# Reading a Nanobody Interface, One Substitution at a Time

The target is UPF0102 protein EYQ05_04535 from Pseudomonadota, and the binder is a nanobody, a single-domain antibody of 122 residues.

Target sequence: MDKRLCNSRYKRRPPGSHHWSEDIAAEFLQRQGLVLLVTNYRNRTGEIDLIMSDDQTLVFVEVKQRRDSQFGRPEESVDIAKQAKLRRTAASYLQRNDRLQSWTCRFDVVAITGSPHAPVCRWIQNAFH

Starting binder sequence: QVQLAESGGGLVQAGGSLRLSCAASGRNFRAPYMGWFRQAPGKERDFVAGIYWDDGRTYYADSVKGRFTITRDNYKNTLYLQMDSLKPEDTAVYYCKGFVDDLSLNPLYNVWGQGTLVTVSS

Computed backbone of the complex, before any changes:
Amino acid sequence: MDKRLCNSRYKRRPPGSHHWSEDIAAEFLQRQGLVLLVTNYRNRTGEIDLIMSDDQTLVFVEVKQRRDSQFGRPEESVDIAKQAKLRRTAASYLQRNDRLQSWTCRFDVVAITGSPHAPVCRWIQNAFH
Amino acid sequence: QVQLAESGGGLVQAGGSLRLSCAASGRNFRAPYMGWFRQAPGKERDFVAGIYWDDGRTYYADSVKGRFTITRDNYKNTLYLQMDSLKPEDTAVYYCKGFVDDLSLNPLYNVWGQGTLVTVSS
Repeated sequence: MDKRLCNSRYKRRPPGSHHWSEDIAAEFLQRQGLVLLVTNYRNRTGEIDLIMSDDQTLVFVEVKQRRDSQFGRPEESVDIAKQAKLRRTAASYLQRNDRLQSWTCRFDVVAITGSPHAPVCRWIQNAFH
Repeated sequence: QVQLAESGGGLVQAGGSLRLSCAASGRNFRAPYMGWFRQAPGKERDFVAGIYWDDGRTYYADSVKGRFTITRDNYKNTLYLQMDSLKPEDTAVYYCKGFVDDLSLNPLYNVWGQGTLVTVSS
């Protein structure tokens, strides 16, 4: 599994920004070499936390901030209804960005625990289809 | 199509320095992101450093932070990697990568250079 712990500190979020965990996830993925294309993509069908490029693959990222379970790692799965919403929203993004329609796509999860000062990231590639 | 050409690799003693260059060429293009990756023998290609055109944000792999500096001349479309305090584990082929907006070629794409070898001897 391509699980990687993030080691960057959360920096002060600019006014009007979304949740700190999304900034941490974006920074973590950029340090893995992914290129950030869009944050907080929204349309009528839903929202996607991050849209990234990994070579010629569009990567749609769900950022989950979870409390640790008493026996370890946070829940990293995305429920079926949320998966369907993410797929519809990703399809809408592709329809509006014809220059990217030939790219392959995948859905990833970045699960974040801890605090903004000491975050722990887990990256689950191809979390669902 | 946009092409990337790396230069500046070579043999250097541990503790030494090298500067890599990557020239981007093509007609009427932008490169919103450029970065350096490296591949040691028998290993996967690993991220080294990246820089964004719009605000100059930079990102470094933990293994090179504080020793390597990525810079970019947007006027010349040239990416640089200053490598100081080199170690034998920095030995690899170094590749330049660009995320390219090339209006002549729709869609957008990522492009790689051919690589330049850096060897750090003990």

Both chains are numbered sequentially from their first residue, so binder numbers do not follow an antibody numbering scheme. Structures and outcomes alike are computed: every verdict on binding here is a prediction drawn from a modeled interface, and nothing has been measured.

## The site and the starting contacts

The target offers a mixed surface. A helix contributes Glu27, Gln30, Arg31 and Gln32; a loop with Gly33 and Leu34 leads into a strand with Val35, Leu36 and Leu37. Nearby lie Ser53, Asp55 and Gln56, and a further loop carries Arg99, Leu100 and Trp103. The site therefore combines greasy patches, polar side chains and charge.

In the starting model, the binder's CDR1 places Tyr33 against Val35. From the framework, Phe37 and Phe47 pack near Gly33, and Phe47 also meets Arg31. In CDR2, the side chain of Tyr52 hydrogen-bonds to Gln30 and to the backbone of Leu36, while Tyr59 packs against Glu27 and Gln30. CDR3 covers the rest: Phe99 rests on Leu37 and Trp103, Asp101 forms a salt bridge with Arg99, Asn106 and Leu108 also engage Arg99, and Asn110 reaches Ser53 and the target's Asp55.

## CDR1 against the strand

The first mutant carries Tyr33Arg. Tyr33 sits in CDR1, with its aromatic ring against the target's Val35. The substitution exchanges that ring for a long, positively charged chain.

By the model, this mutant is far less likely to bind, and the starting design remains the incumbent. The prediction does not settle on a trustworthy placement, so no new contacts can be read for Arg33. A likely reason is that a charged side chain is a poor partner for the greasy valine.

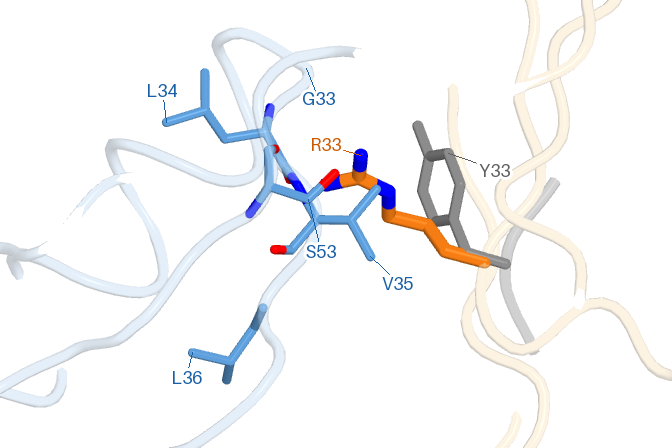
Close-up of Tyr33Arg, laid onto the earlier design's pose, with the old side chain in gray, the new one in orange and target residues Gly33, Leu34, Val35, Leu36 and Ser53 in blue. Throughout, dashed lines are the polar contacts of just the one model drawn; the description keeps to bonds found in a majority of the models.

## The far side of CDR3

The next mutant carries Pro107Leu. Pro107 lies late in CDR3, where it only grazes the target's Arg99, Ser102 and Trp103.

The predicted effect is strongly positive, and Pro107Leu is carried forward in the new incumbent. Leu107 itself makes only a slight contact with Arg99, so its own contacts do not explain the gain. The binder's pose shifts, however, and Tyr52 now packs on Val35 as well. Proline restricts the backbone more than leucine does, so the loop may be settling differently.

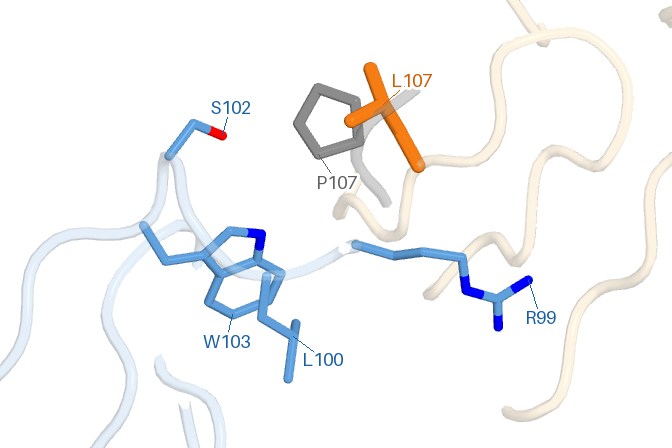
Close-up of Pro107Leu, with target residues Arg99, Leu100, Ser102 and Trp103.

Another mutant joins Asp54Ser + Leu107Pro. In the incumbent, Asp54 of CDR2 forms a salt bridge with the target's Arg9, and Leu107 lightly touches Arg99. The second substitution restores the starting residue.

This mutant is far less likely to bind, by the model, and the incumbent stands. No reliable pose emerges to show what Ser54 or Pro107 would touch. Returning to proline is enough by itself to give up the earlier predicted gain. Serine, being uncharged, cannot keep the salt bridge either, but its share of the loss is not isolated.

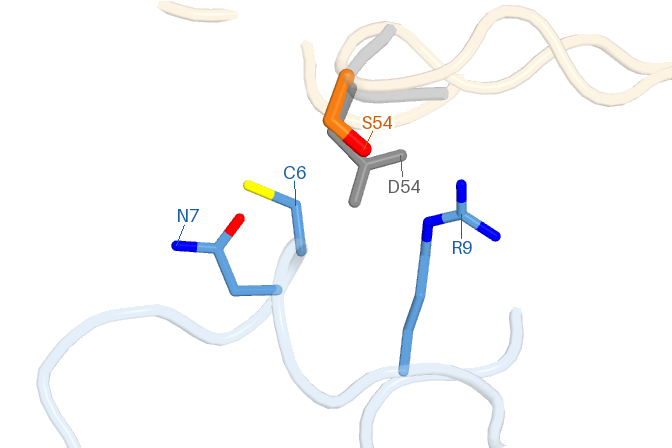
Close-up of Asp54Ser, laid onto the earlier design's pose, with target residues Cys6, Asn7 and Arg9.

## The CDR2 tyrosines over the helix and strand

The mutant Tyr59Val + Phe99Trp changes two loops at once. In the incumbent, Tyr59 packs on Glu27 and Gln30 and also hydrogen-bonds to Gln30. Phe99, in CDR3, packs on Leu37 and Trp103.

The predicted effect is strongly negative, and neither substitution is kept. Val59 still packs on Gln30 but loses Glu27 and the hydrogen bond. Trp99 keeps both of the old partners and adds Val35. Elsewhere, Lys97 gains a hydrogen bond to the backbone of Gly33, while Phe47 loses its packing on Gln32 and Gly33, and Tyr52 loses Val35. Valine cannot replace tyrosine's hydrogen bond, which may contribute, but the pair does not show which substitution matters more.

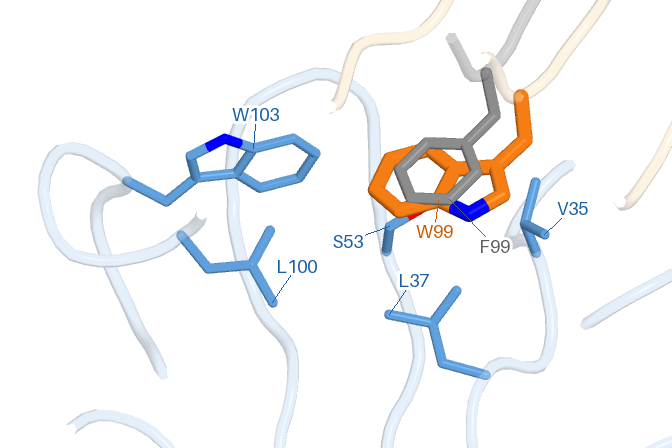
Close-up of Phe99Trp, with target residues Val35, Leu37, Ser53, Leu100 and Trp103.

Tyr59Met tests the same CDR2 position alone. The residue being replaced is again the tyrosine that packs on Glu27 and Gln30 and hydrogen-bonds to the latter.

This mutant is less likely to bind, by the model, though the drop is not among the largest, and Tyr59 stays. Met59 packs only on Glu27. Lys97 again bonds to the backbone of Gly33, and Trp112 gains a hydrogen bond to the target's Asp55, but Phe47 loses Gln32 and Tyr52 loses Val35. Methionine is greasy and flexible but cannot offer tyrosine's hydroxyl group, a plausible reason for the loss.

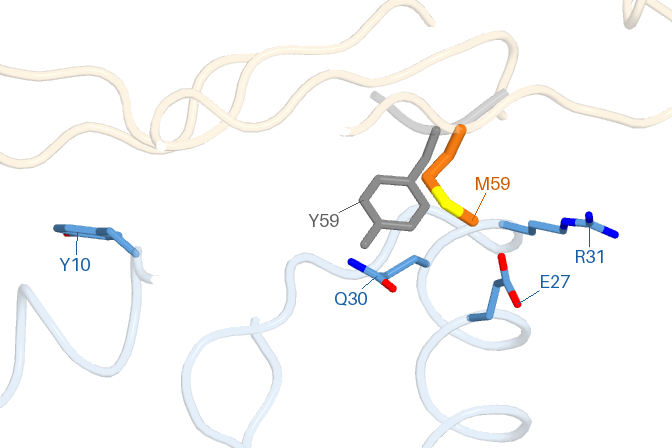
Close-up of Tyr59Met, with target residues Tyr10, Glu27, Gln30 and Arg31.

The substitution Tyr52Ile moves to the other CDR2 tyrosine. Tyr52 packs on Gln30 and Val35, and its side chain hydrogen-bonds to Gln30 and to the backbone of Leu36.

By the model, binding becomes far less likely, and the incumbent keeps its tyrosine. Ile52 packs on Leu36 alone, and the pose shifts. Tyr33 picks up a hydrogen bond to Gln30, Phe47 packs on Gln30 and Tyr59 packs on Leu36, yet Phe37 loses Gly33, and Phe47 loses both Gln32 and Gly33. Isoleucine suits a greasy strand but cannot make the hydrogen bonds that tyrosine makes, which probably accounts for part of the loss.

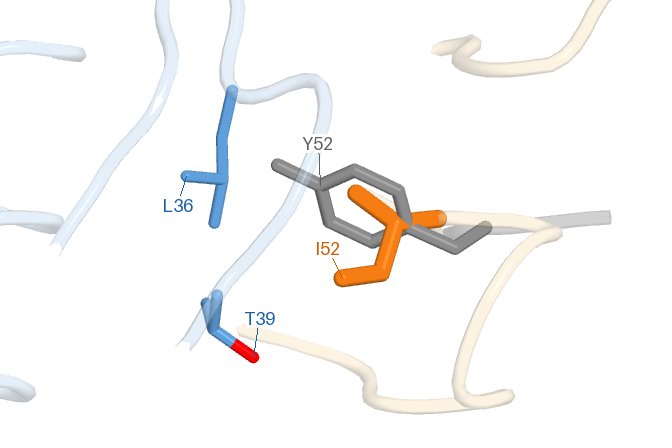
Close-up of Tyr52Ile, with the old binder laid onto the new pose and target residues Leu36 and Thr39.

Tyr33Ile + Tyr52Ile then replaces both tyrosines that meet the strand: Tyr33, which packs on Val35, and Tyr52, with its mix of packing and hydrogen bonds.

The predicted effect is again strongly negative, and the incumbent is unchanged. The model finds no dependable arrangement, so the new contacts cannot be read. Tyr52Ile is already very unfavorable alone, and the likely reason is the same missing polar group; what Tyr33Ile adds remains unknown.

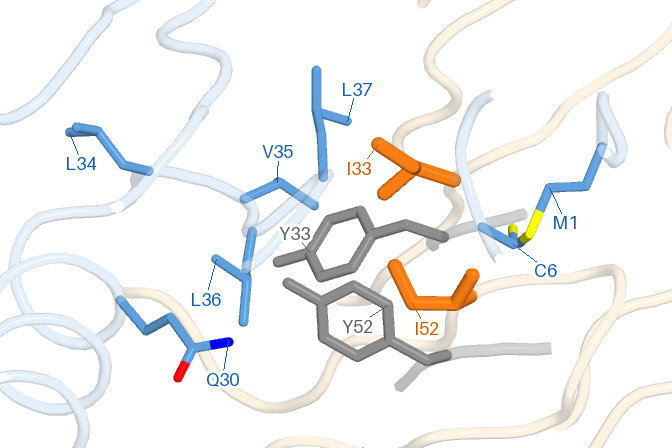
Close-up of Tyr52Ile and Tyr33Ile, with target residues including Gln30, Leu34, Val35, Leu36 and Leu37.

Tyr52His + Tyr59Arg puts other polar side chains at both CDR2 positions. The residues leaving are the two tyrosines that share Gln30, one reaching on to Val35 and Leu36, the other to Glu27.

The model rates this mutant far less likely to bind, and both tyrosines remain. Its placement is too uncertain for contacts to be assigned to His52 or Arg59. Polarity alone evidently does not rescue the pair, perhaps because neither newcomer matches tyrosine's combination of a large ring and a hydroxyl group.

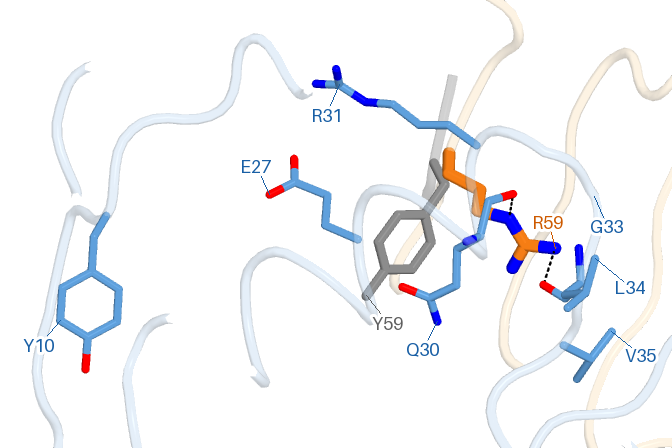
Close-up of Tyr59Arg, with target residues including Glu27, Gln30, Arg31, Gly33 and Val35.

Tyr52Arg examines a long, charged side chain at position 52 alone, in place of the tyrosine that bonds to Gln30 and the backbone of Leu36.

This substitution, too, has a strongly negative predicted effect and is not adopted. Arg52 merely skims Gln30 and Leu36, and Lys97's new hydrogen bond to the backbone of Gly33 does not compensate. Arginine can form hydrogen bonds, but it lacks the aromatic ring and brings a charge to a partly greasy spot, which may be why it fits poorly.

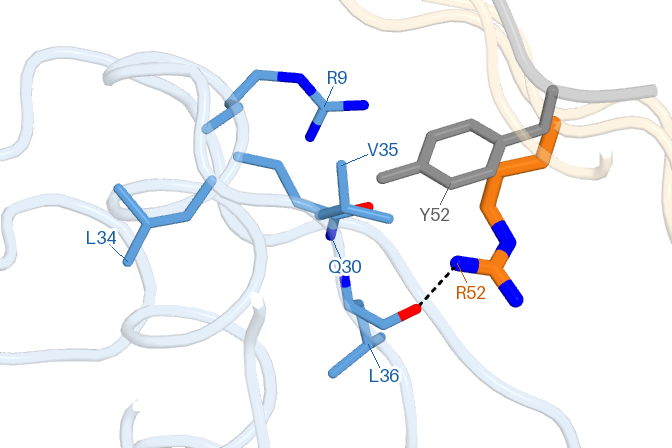
Close-up of Tyr52Arg, with target residues Arg9, Gln30, Leu34, Val35 and Leu36.

## CDR3 flanks and the CDR2 turn

Leu107Ile + Tyr109Gln alters two CDR3 residues with light contacts. Leu107 touches Arg99, and Tyr109 brushes Gln56 and Trp103.

The predicted effect is roughly neutral, and the incumbent is retained. Ile107 and Gln109 make the same slight contacts as their predecessors. With so little contact at stake, a small response is reasonable, although opposing effects within the pair cannot be excluded.

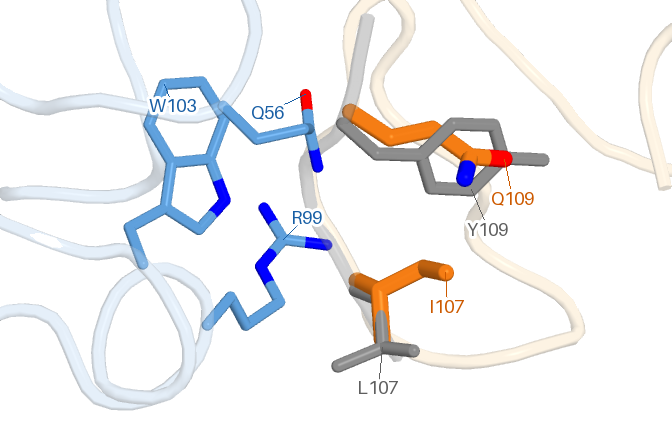
Close-up of Tyr109Gln and Leu107Ile, with target residues Gln56, Arg99 and Trp103.

Arg30Tyr + Lys97Trp pairs a CDR1 residue that has no steady target contact with a residue at the start of CDR3. Lys97 lies lightly against Gly33, Val35 and the target's Asp55.

By the model, the mutant is far less likely to bind, and both original residues stay. Its pose is not reliable enough to reveal new contacts. Tryptophan is bulky and gives up lysine's positive charge near an aspartate, a possible cause, but the pair leaves the blame undivided.

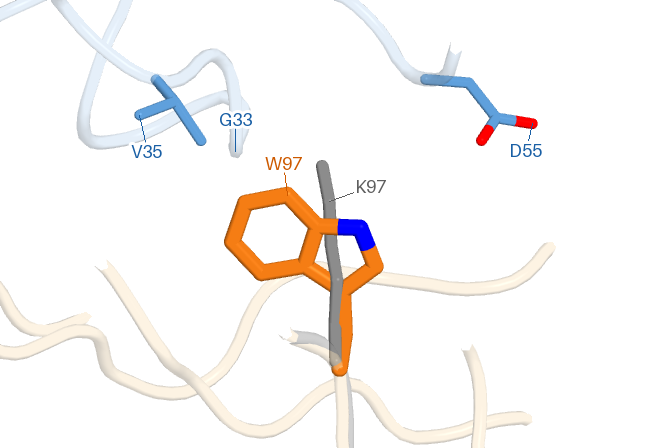
Close-up of Lys97Trp, laid onto the earlier design's pose, with target residues Gly33, Val35 and Asp55.

Asp55Tyr changes the binder's own Asp55, in CDR2, which lies lightly against the target's Arg9.

The predicted effect is strongly negative, so the aspartate remains. Tyr55 has no lasting contact with the target. Trp112 gains a hydrogen bond to the target's Asp55, while Phe47 loses Gln32. Removing a negative charge near Arg9 may explain some of the loss, though the original contact is slight for so large an effect.

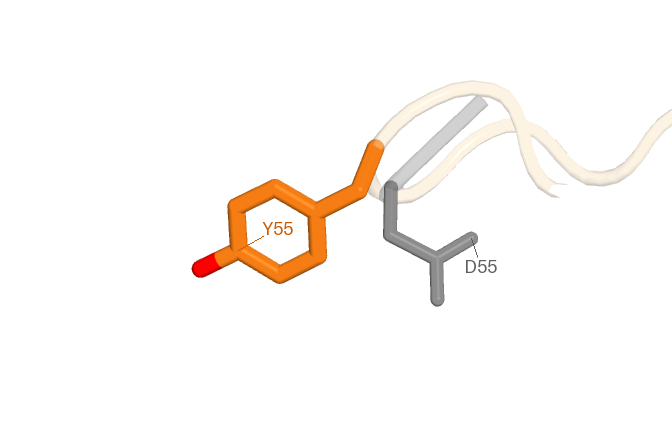
Close-up of Asp55Tyr, with the old binder laid onto the new pose and no target residue close enough to be drawn.

## The aromatic contact in CDR3

Ala31Ile + Phe99Leu enlarges a CDR1 side chain and trims a CDR3 one. Ala31 has no steady target contact; Phe99 packs on Leu37 and Trp103.

This mutant is more likely to bind, by the model, and both substitutions enter the new incumbent. Ile31 still makes no steady contact, while Leu99 keeps Trp103 and loses Leu37. Phe37 also loses Gly33, and Leu108 no longer packs on Arg99. The contacts do not explain the improvement, and neither substitution can claim it alone.

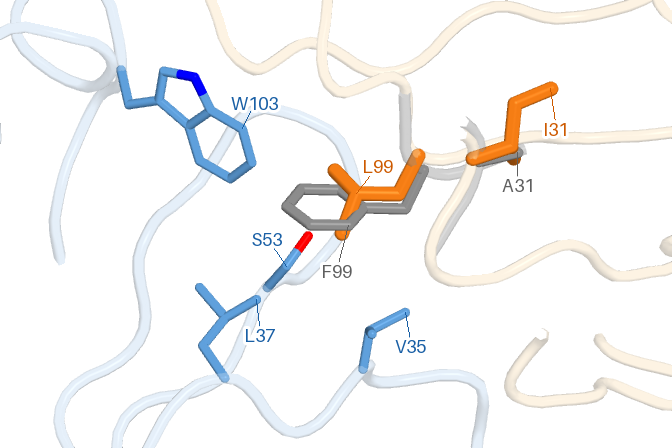
Close-up of Phe99Leu and Ala31Ile, with target residues Val35, Leu37, Ser53 and Trp103.

## The CDR2 edge and CDR3 interior

Thr58Ala + Tyr109Leu starts from this updated incumbent. Thr58, in CDR2, has no steady target contact, and Tyr109 brushes Gln56 and Trp103.

The model sees essentially no change, and neither substitution is carried forward. Ala58 remains without a steady contact, and Leu109 touches only Gln56. Leu107 now packs on Arg99 and Gln101, and Leu108 forms a backbone-to-backbone hydrogen bond with Arg99. These additions bring no clear predicted benefit, and the contacts do not say why.

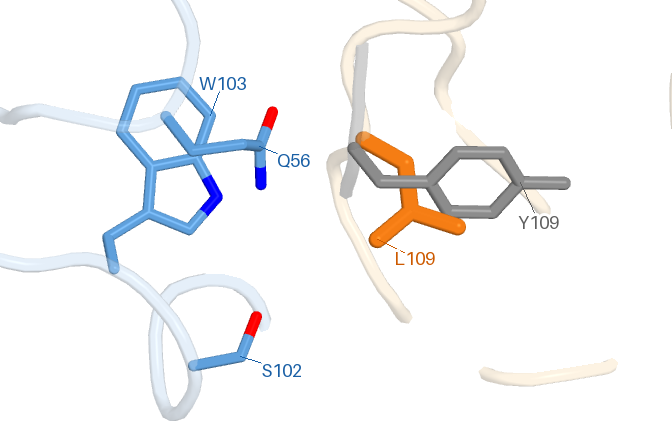
Close-up of Tyr109Leu, with target residues Gln56, Ser102 and Trp103.

Thr58Ala + Val100Ile repeats the CDR2 substitution beside a small enlargement in CDR3. Neither Thr58 nor the binder's Val100 has a steady contact with the target.

Predicted binding is again about level, and the incumbent stays as it is. Ala58 and Ile100 make no steady contacts. Leu107 packs on Arg99, and Leu108 regains the backbone pairing with that residue, but the binder's Arg57 comes close to the target's Arg12. Those like charges may offset some of the benefit.

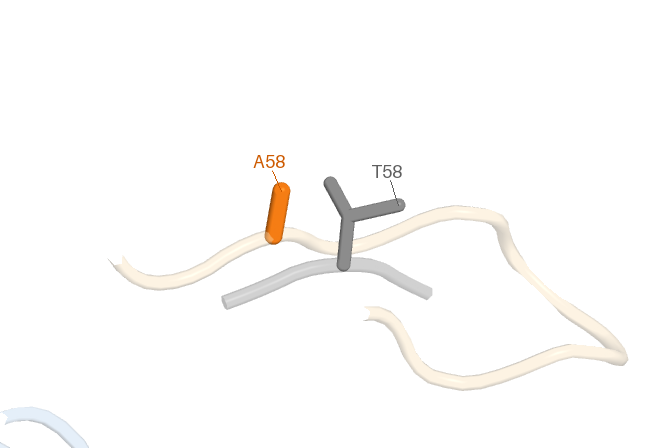
Close-up of Thr58Ala, with no target residue close enough to be drawn.

## The assembled interface

The overall best design carries Ala31Ile, Phe99Leu and Pro107Leu, and the model rates it far more likely to bind than the starting design.

Final binder sequence: QVQLAESGGGLVQAGGSLRLSCAASGRNFRIPYMGWFRQAPGKERDFVAGIYWDDGRTYYADSVKGRFTITRDNYKNTLYLQMDSLKPEDTAVYYCKGLVDDLSLNLLYNVWGQGTLVTVSS

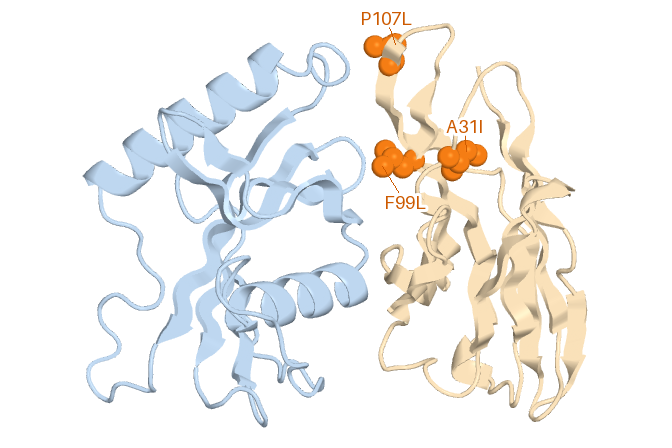
The whole final complex, with the target in pale blue, the binder in pale orange and the side chains that differ from the start as orange spheres.

## What this target wants from a binder

The predictions favor tyrosine at position 52, where packing on Gln30 and Val35 combines with hydrogen bonds to Gln30 and the backbone of Leu36. Isoleucine and arginine each fail there alone, so neither grease nor charge is enough. Tyrosine is also favored at 59, beside Glu27 and Gln30; methionine is worse alone, and valine and arginine appear only in unfavorable pairs. At 33, an aromatic residue against Val35 looks preferable to arginine, while isoleucine is untested by itself.

In CDR3, the predictions favor leucine over proline at 107, with isoleucine apparently tolerated. Leucine at 99 is compatible with the best design, but its value remains tied to Ala31Ile. Asp101 facing Arg99, Leu108 near Leu100 and Trp103, and Asn110 at Asp55 and Gln56 complete the modeled interface, though no substitution tests them.

Near the target's Arg9, keeping the binder's Asp55 is favored, and keeping Asp54 seems prudent. Positions 58, 100 and 109 appear tolerant, with the caution that they change only in pairs. The main things to avoid are losing tyrosine's combined ring and hydroxyl group in CDR2, placing arginine against the strand, and assuming that an added contact must improve predicted binding.